Designing a nanobody against an Altiarchaeales DUF5678 protein

The target is a DUF5678 domain-containing protein from unclassified Candidatus Altiarchaeales.

Target sequence: MTEEFLYFKRHLSELEKRYGGEVIAISDKKVIAHGKDMNKVYEDARTIVGNKHIFVTEIPKEKELLIL

Starting nanobody binder, numbered sequentially along the chain: QVQLVESGGGSVQAGGSLRLSCVASGDTDGILRAGWFRQAPGKEREGVAALLVGDRKTYYADSVKGRFTVSLDNAKNTVYLQMNSLKPEDTALYYCAARAIGGPYDKPSKSKTYWGQGTQVTVSA

The predicted pose of the binder on its target:
Amino acid sequence: MTEEFLYFKRHLSELEKRYGGEVIAISDKKVIAHGKDMNKVYEDARTIVGNKHIFVTEIPKEKELLIL
Amino acid sequence: QVQLVESGGGSVQAGGSLRLSCVASGDTDGILRAGWFRQAPGKEREGVAALLVGDRKTYYADSVKGRFTVSLDNAKNTVYLQMNSLKPEDTALYYCAARAIGGPYDKPSKSKTYWGQGTQVTVSA
């Protein structure tokens, strides 16, 4: 389990509020890129951090996850 | 992939208590949230309670607040639903559900929702 994924899990409620409906990329314990398109967010993040580990995932809208 | 197995359902009188268990197996490290849904005959499935695994935030349907408690035992990969002060309207098939991301975590990922088979809870007046 990577540090990026651990960061994501530990901050999931905050990330859902802030980035709901978007894709985010995490590196170095922070969100380094976000947007609507997963491939573009991945490429933007890769450009910023090169070969560093990144974690890229969709964030569902908060209302869609109010119960689960 | 994740497998979920519920247990603990049964029949009780109104005012009674039951504790449901949901054991997760497989790629459990990727579980982001887990919780409970229920479906009564002739009704749509509704969310009951949920827990975010990493920051431990919990959510409850208004109809169960104060009576039900969701909790997690990480060592056993088990999510519990403690149901107190049960009412006949709590009668339903209860499903465990989990939202998880599989590895590898260094590529673009989407989460998936996994469901158990359900466990019946019946509350008599």

Every structure and binding outcome here is a computed prediction, not a laboratory measurement.

1. Would p.Gly30Arg/p.Gly54Ala strengthen the binder's grip on the target? Prediction: No, binding stays roughly where it was. In CDR1, Arg30 only grazes target Phe5, as glycine did. In CDR2, Ala54 settles against target Lys9 and Arg10, but binder Asp55 loses its hydrogen bonds to target Leu12 and Ser13. Gains and losses may cancel, and the starting design remains the running best.

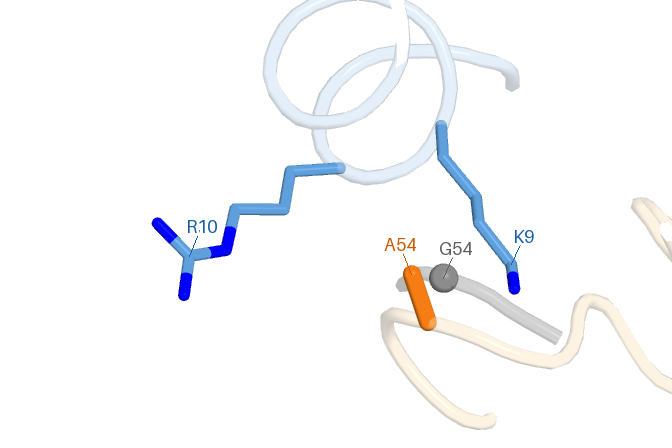
Binder change p.Gly54Ala beside target Lys9 and Arg10, with the old residue gray, the new one orange and target residues blue. Each close-up shows one of several predicted models, with close polar atoms joined by dashes; the discussion ignores those that don't recur across predictions.

2. Is the p.Gly30Asn/p.Ser109Asn/p.Thr113Val variant a weaker or stronger partner for the target? Prediction: Stronger, it appears. In CDR3, Asn109 keeps serine's backbone pairing with target Val56 and extends it along that strand to Glu58. Binder Val113, more hydrophobic than threonine, closes up against target Leu68, while binder Asn30 stays peripheral. Either gain could contribute, and all three changes carry forward into the running best.

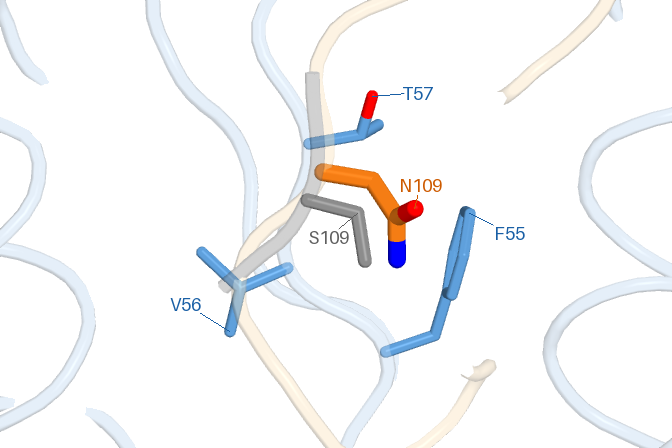
Binder change p.Ser109Asn beside target Phe55, Val56 and Thr57.

3. Does p.Asp55Ser/p.Asp106Gly weaken binding? Prediction: Yes, it does. Binder position 55 switches its hydrogen bonding from target Ser13 to Glu16, and binder Arg33 loses its salt bridge to that glutamate. Binder position 106 stays at the margin. Competition for target Glu16 may explain the decline.

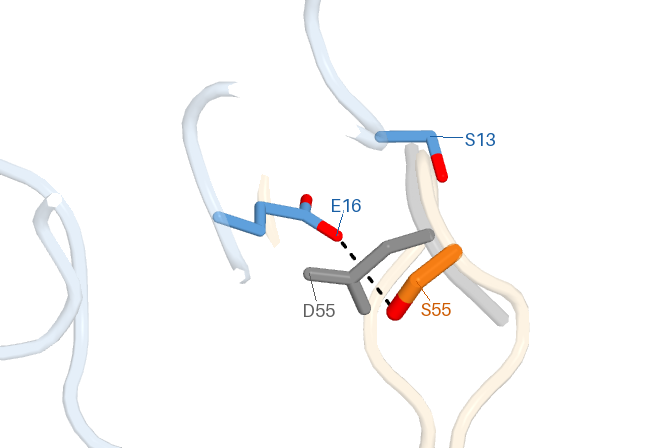
Binder change p.Asp55Ser near target Ser13 and Glu16, with the old binder overlaid on the new pose.

4. Would p.Tyr59Leu/p.Tyr105Arg/p.Asn109Lys bind any differently from the running best? Prediction: Yes, more weakly. Binder Leu59 preserves the contact with target Leu65. However, binder Arg105 gives up tyrosine's packing against target Met1, Thr2 and Phe5, and binder Lys109 no longer pairs with the target strand. Either loss could be responsible.

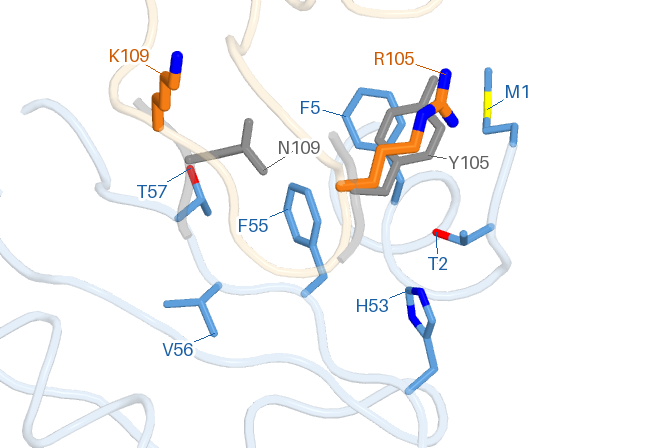
Binder changes p.Tyr105Arg/p.Asn109Lys with target Met1, Thr2, Phe5, Val56 and Thr57.

5. Does p.Leu52Asp/p.Pro108Val make the binder–target association less stable? Prediction: No, it becomes far more stable. The binder repositions, with Asp52 only brushing target Ser13, where leucine packed. Binder Val108 keeps target Met38 and Val56 and adds Thr57, while binder Lys107 takes over the contact with target Tyr42. Valine favors an extended backbone and may suit the adjacent strand pairing better than proline, though neither change is tested alone. Both join the running best.

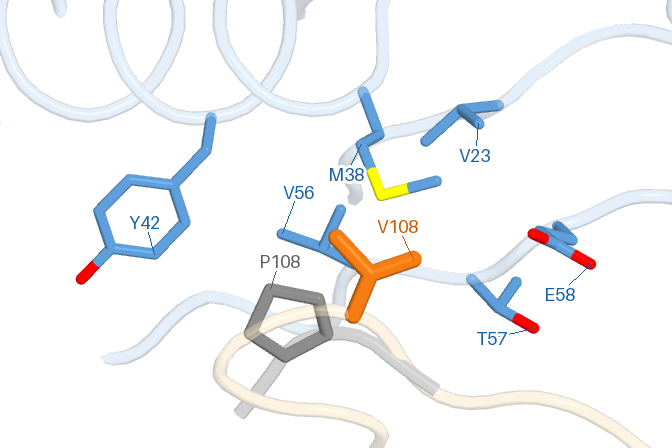
Binder change p.Pro108Val among target Met38, Tyr42, Val56 and Thr57.

6. Would p.Arg99Tyr/p.Asn109Asp strengthen the binder's grip? Prediction: No, it weakens the grip greatly. In CDR3, Tyr99 lies against target Leu12, Leu65 and Leu66 but lacks arginine's hydrogen bond to the target Glu64 backbone. Binder Asp109 still pairs with target Val56 but releases Thr57 and Glu58, possibly because its negative charge is unwelcome near that glutamate.

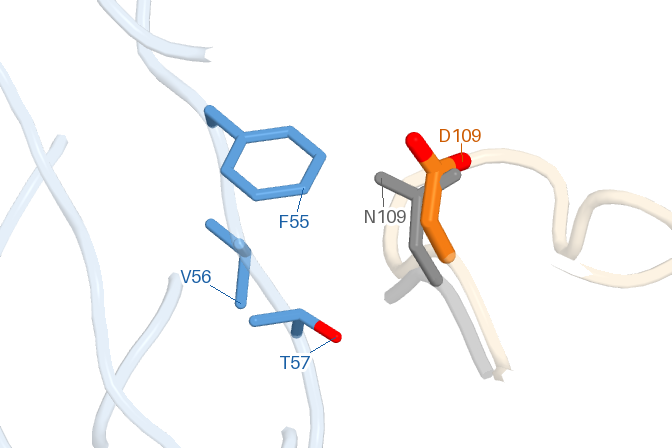
Binder change p.Asn109Asp beside target Phe55, Val56 and Thr57.

7. Is the p.Tyr59Leu/p.Arg99Lys variant a weaker or stronger partner? Prediction: Weaker, it appears. Binder position 59 loses only a glancing contact with target Ser13. Binder Lys99 forms a salt bridge with target Glu16, abandoning arginine's contacts with target Glu64 and Leu66. This suggests that positive charge alone cannot replace arginine's reach and hydrogen-bonding geometry.

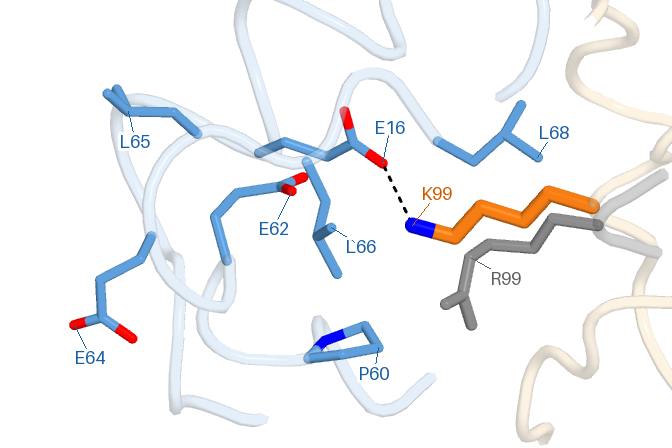
Binder change p.Arg99Lys with target Glu16, Glu64 and Leu66.

8. Does p.Leu32Asn/p.Ala97Met weaken binding? Prediction: Yes, severely. In the running best, binder Leu32 nestles against Phe5, Phe8 and Leu12 on the target's helical face, and binder Ala97 touches target Leu66. The variant cannot be placed reliably on the target, so its contacts are unknown. A polar amide in that hydrophobic helical patch is a plausible cause.

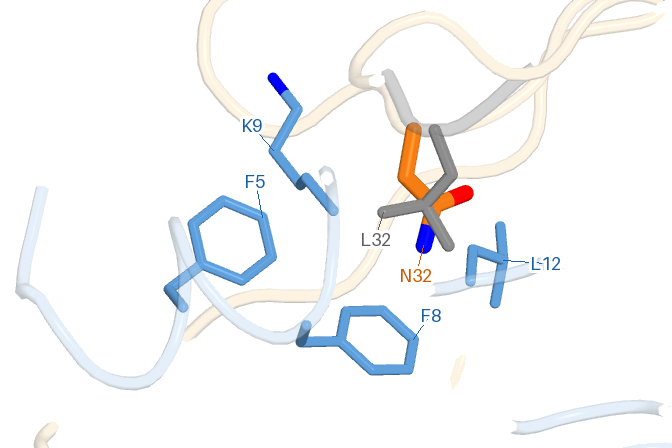
Binder change p.Leu32Asn with target Phe5, Phe8, Lys9 and Leu12.

9. Would p.Ala97Trp/p.Ala98Phe bind any differently from the running best? Prediction: No, essentially no differently. Binder Trp97 still meets target Leu66, now joined by binder Val113 and Trp115, while binder Phe98 makes no lasting contact. Binder Asp29 loses target Met1. The extra bulk seems tolerated but unrewarded, and it is not kept.

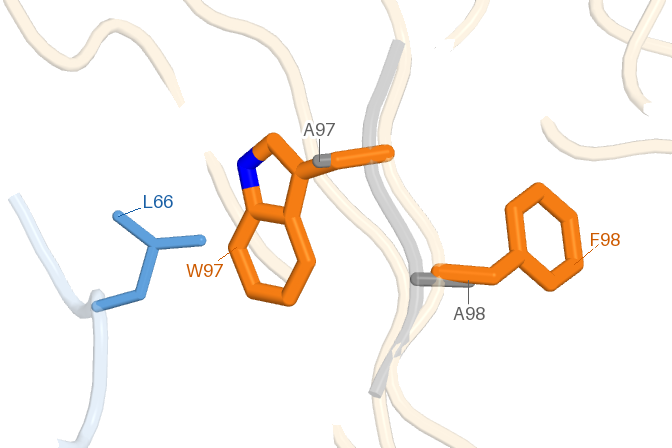
Binder changes p.Ala97Trp/p.Ala98Phe with target Leu66.

10. Does p.Arg99Phe/p.Lys110Arg make the association less stable? Prediction: Yes, it becomes less stable. Binder Arg110 preserves lysine's salt bridge with target Glu58. Binder Phe99 adds packing against target Leu12, Pro60 and Leu65, but its ring cannot hydrogen-bond to the target Glu64 backbone. That missing bond, as with tyrosine and lysine here, is the likelier cost.

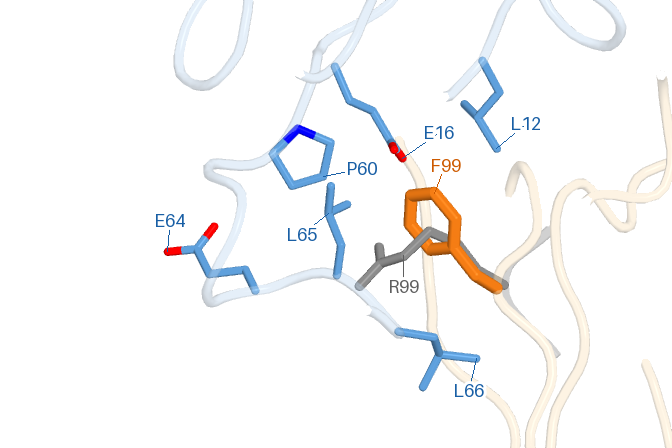
Binder change p.Arg99Phe among target Leu12, Pro60, Glu64, Leu65 and Leu66.

11. Would p.Asp29Trp/p.Asp52Tyr/p.Ser111Val tighten the binder's grip? Prediction: No, it loosens the grip sharply. Binder Trp29 extends its packing from target Met1 to Phe5 and Leu6. Binder positions 52 and 111, previously marginal, now hydrogen-bond to target Glu16 and Glu58 respectively and add packing. These richer contacts do not explain the result.

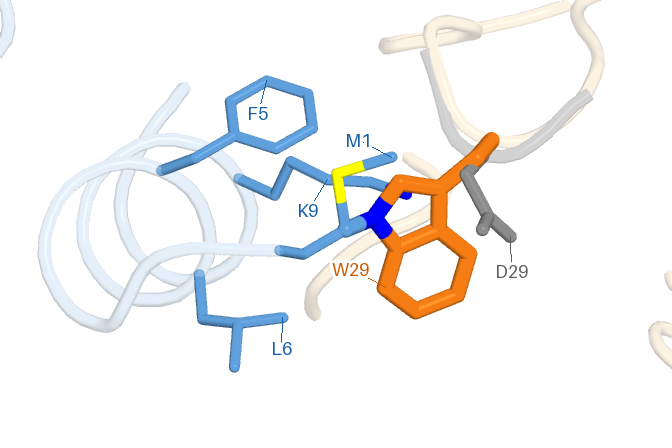
Binder change p.Asp29Trp beside target Met1, Phe5, Leu6 and Lys9.

12. Is the p.Arg33Tyr/p.Tyr105Glu variant a weaker or stronger partner? Prediction: Much weaker, it appears. Binder Arg33 lies against target Leu12, Leu66 and Ile67 and forms a salt bridge with Glu16. Tyrosine reduces that bridge to a hydrogen bond, and the binder moves, parting its Val108 from target Thr57. Binder position 105 has no stable contact in either the running best or the variant, which points toward the loss of arginine.

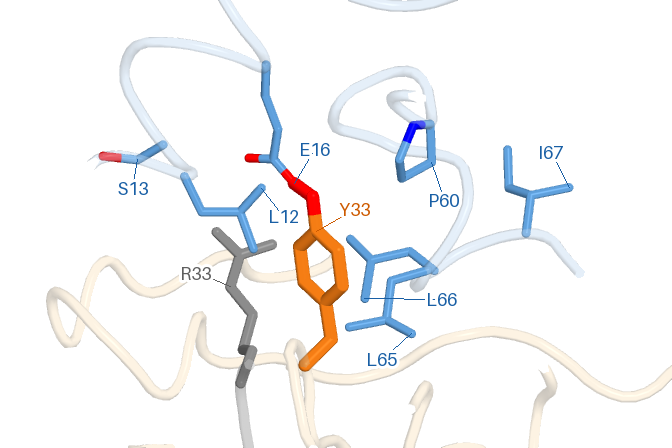
Binder change p.Arg33Tyr with target Leu12, Glu16, Leu66 and Ile67.

13. Does p.Asp55Ser/p.Ile101Leu weaken binding? Prediction: No, binding looks unaffected. Binder Leu101 covers target Phe5 and Phe55 as isoleucine did, consistent with their similar size and hydrophobicity. Binder Ser55, like the aspartate it replaces, only skims target Lys9 and Arg10, and this time it leaves target Glu16 alone. Neither change is kept.

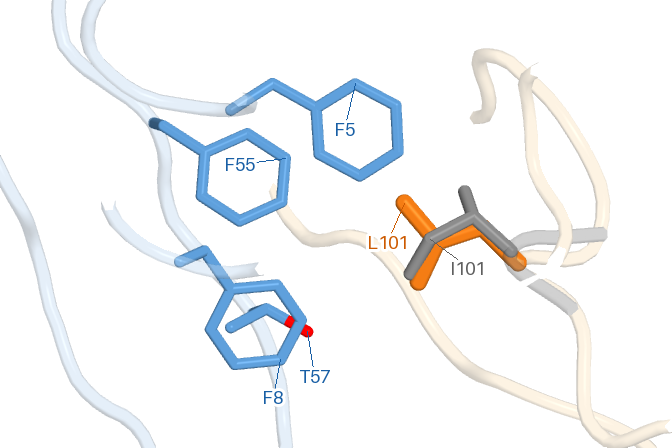
Binder change p.Ile101Leu among target Phe5, Phe8, Phe55 and Thr57.

14. Would p.Leu32Val/p.Arg33Ile bind any differently from the running best? Prediction: Yes, far more weakly. Binder Val32 still reaches target Phe5, Phe8 and Leu12, but uncharged Ile33 next to it cannot form a salt bridge with target Glu16. The binder shifts, its Asp52 approaches that same glutamate, and its Val108 and Asn109 lose packing against target Thr57. Lost attraction and new repulsion may both matter.

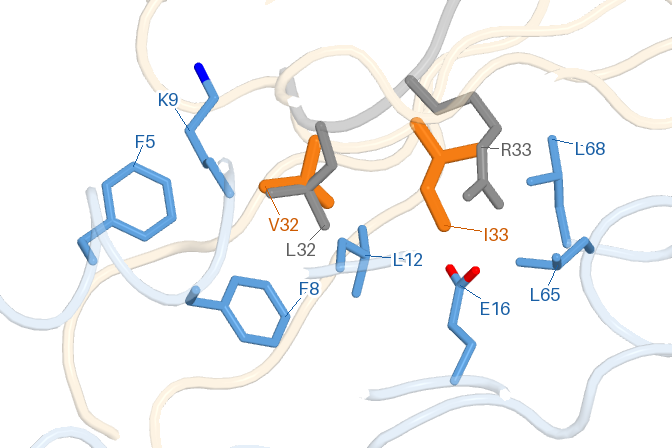
Binder changes p.Leu32Val/p.Arg33Ile with target Phe5, Phe8, Leu12 and Glu16.

15. Does p.Tyr59Ile/p.Ala97Leu/p.Asn109Gly make the association less stable? Prediction: Yes, much less stable. Binder Ile59 has no lasting contact, and binder Leu97 retains target Leu66. Binder Gly109 keeps the backbone pairing but lacks asparagine's packing against target Phe55 and Thr57 and its side-chain hydrogen bond to the Val56 backbone. Binder Lys110 also loses its salt bridge to target Glu58. Backbone pairing alone seems insufficient.

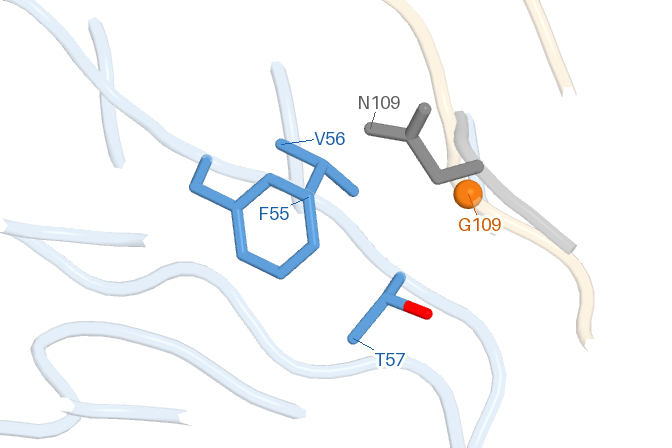
Binder change p.Asn109Gly beside target Phe55, Val56 and Thr57.

16. Would p.Arg33Lys/p.Lys57Tyr strengthen the binder's grip? Prediction: No, it weakens the grip greatly. Binder Lys33 keeps the salt bridge with target Glu16 but trades target Leu12, Leu66 and Ile67 for Leu68. Binder Tyr57 gains a hydrogen bond to target Lys17, yet the binder reorients and its Asn109 unpairs from target Glu58. Arginine's broad, flat tip may supply packing that lysine cannot.

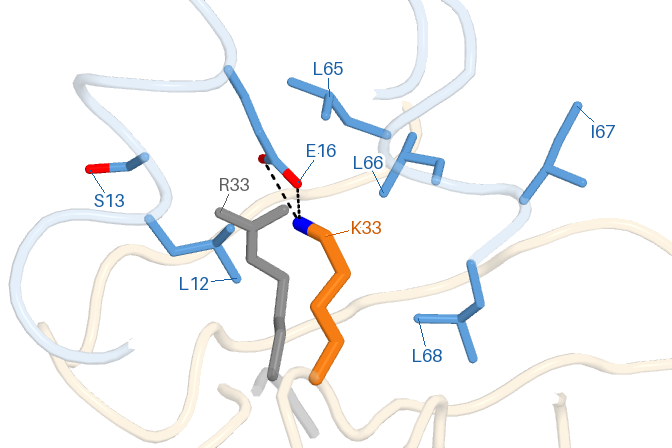
Binder change p.Arg33Lys with target Leu12, Glu16, Leu66, Ile67 and Leu68.

17. Is the p.Val53Thr/p.Lys57Ile/p.Pro104Arg variant a weaker or stronger partner? Prediction: Apparently neither. Binder Thr53 grazes target Lys9 as valine did, binder Ile57 drops a faint contact with target Ser13, and binder position 104 remains unengaged. These sites seem too peripheral to matter much, and the running best stands.

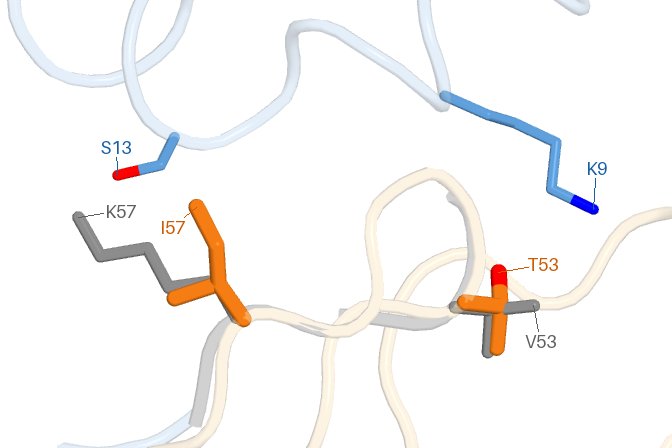
Binder changes p.Val53Thr/p.Lys57Ile with target Lys9 and Ser13.

18. Does p.Asp52Gly/p.Asp55His weaken binding? Prediction: Yes, by a wide margin. Both binder aspartates touch the target only lightly. Gly52 loses even that contact, while His55 presses against target Leu12 and Ser13. The binder settles differently, and its Asn109 loses part of its hold on target Val56 through Glu58. New CDR2 packing may be drawing CDR3 away from the strand.

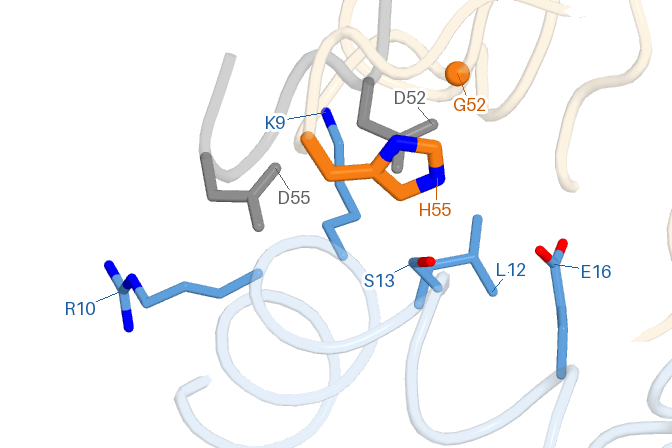
Binder changes p.Asp52Gly/p.Asp55His with target Lys9, Arg10, Leu12 and Ser13.

19. Would p.Arg56Gly/p.Gly103Leu/p.Pro104Arg bind any differently from the running best? Prediction: No, essentially no differently. None of these binder positions holds a lasting contact with the target before or after, which probably explains their tolerance of such different side chains. The changes are not kept.

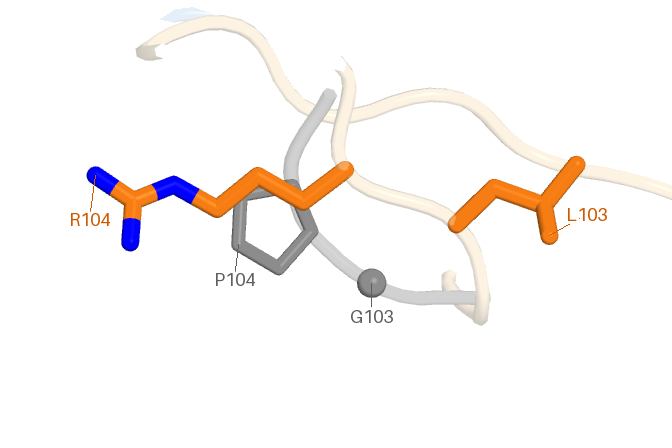
Binder changes p.Gly103Leu/p.Pro104Arg, with no target residue near enough to draw.

The best design overall comes from trial 5 and carries p.Gly30Asn/p.Leu52Asp/p.Pro108Val/p.Ser109Asn/p.Thr113Val. It is predicted to bind far better than the starting nanobody, through a confidently modelled interface.

Final sequence: QVQLVESGGGSVQAGGSLRLSCVASGDTDNILRAGWFRQAPGKEREGVAALDVGDRKTYYADSVKGRFTVSLDNAKNTVYLQMNSLKPEDTALYYCAARAIGGPYDKVNKSKVYWGQGTQVTVSA

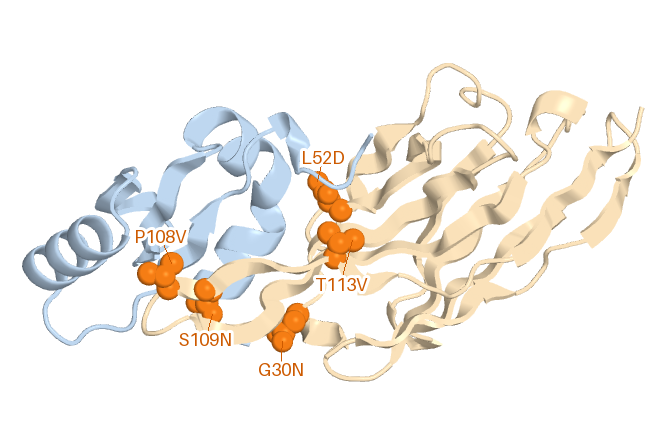
The final complex, with the target pale blue, the binder pale orange and side chains that differ from the start as orange spheres.

The predictions favor a binder that holds the target's helical face, strand and C-terminal tail together. In CDR1, they favor hydrophobic Leu32 against target Phe5, Phe8 and Leu12, and Arg33, which combines a salt bridge to target Glu16 with packing against target Leu66 and Ile67. In CDR3, they favor Arg99 reaching the target Glu64 backbone, and isoleucine or leucine at position 101 covering target Phe5 and Phe55. Along the strand, they favor binder Val108 against target Met38, Val56 and Thr57, binder Asn109 supplying both backbone pairing and side-chain contacts, and a positive residue at binder position 110 facing target Glu58.

Because the changes come in groups, these single-position preferences are inferences. With that caution, the predictions argue against replacing binder Arg33 or Arg99, even with lysine, making binder position 32 polar, or putting a charged residue or glycine at binder position 109. They also disfavor bulky rings at binder positions 52 and 55, and any new packing that comes at the expense of the strand pairing.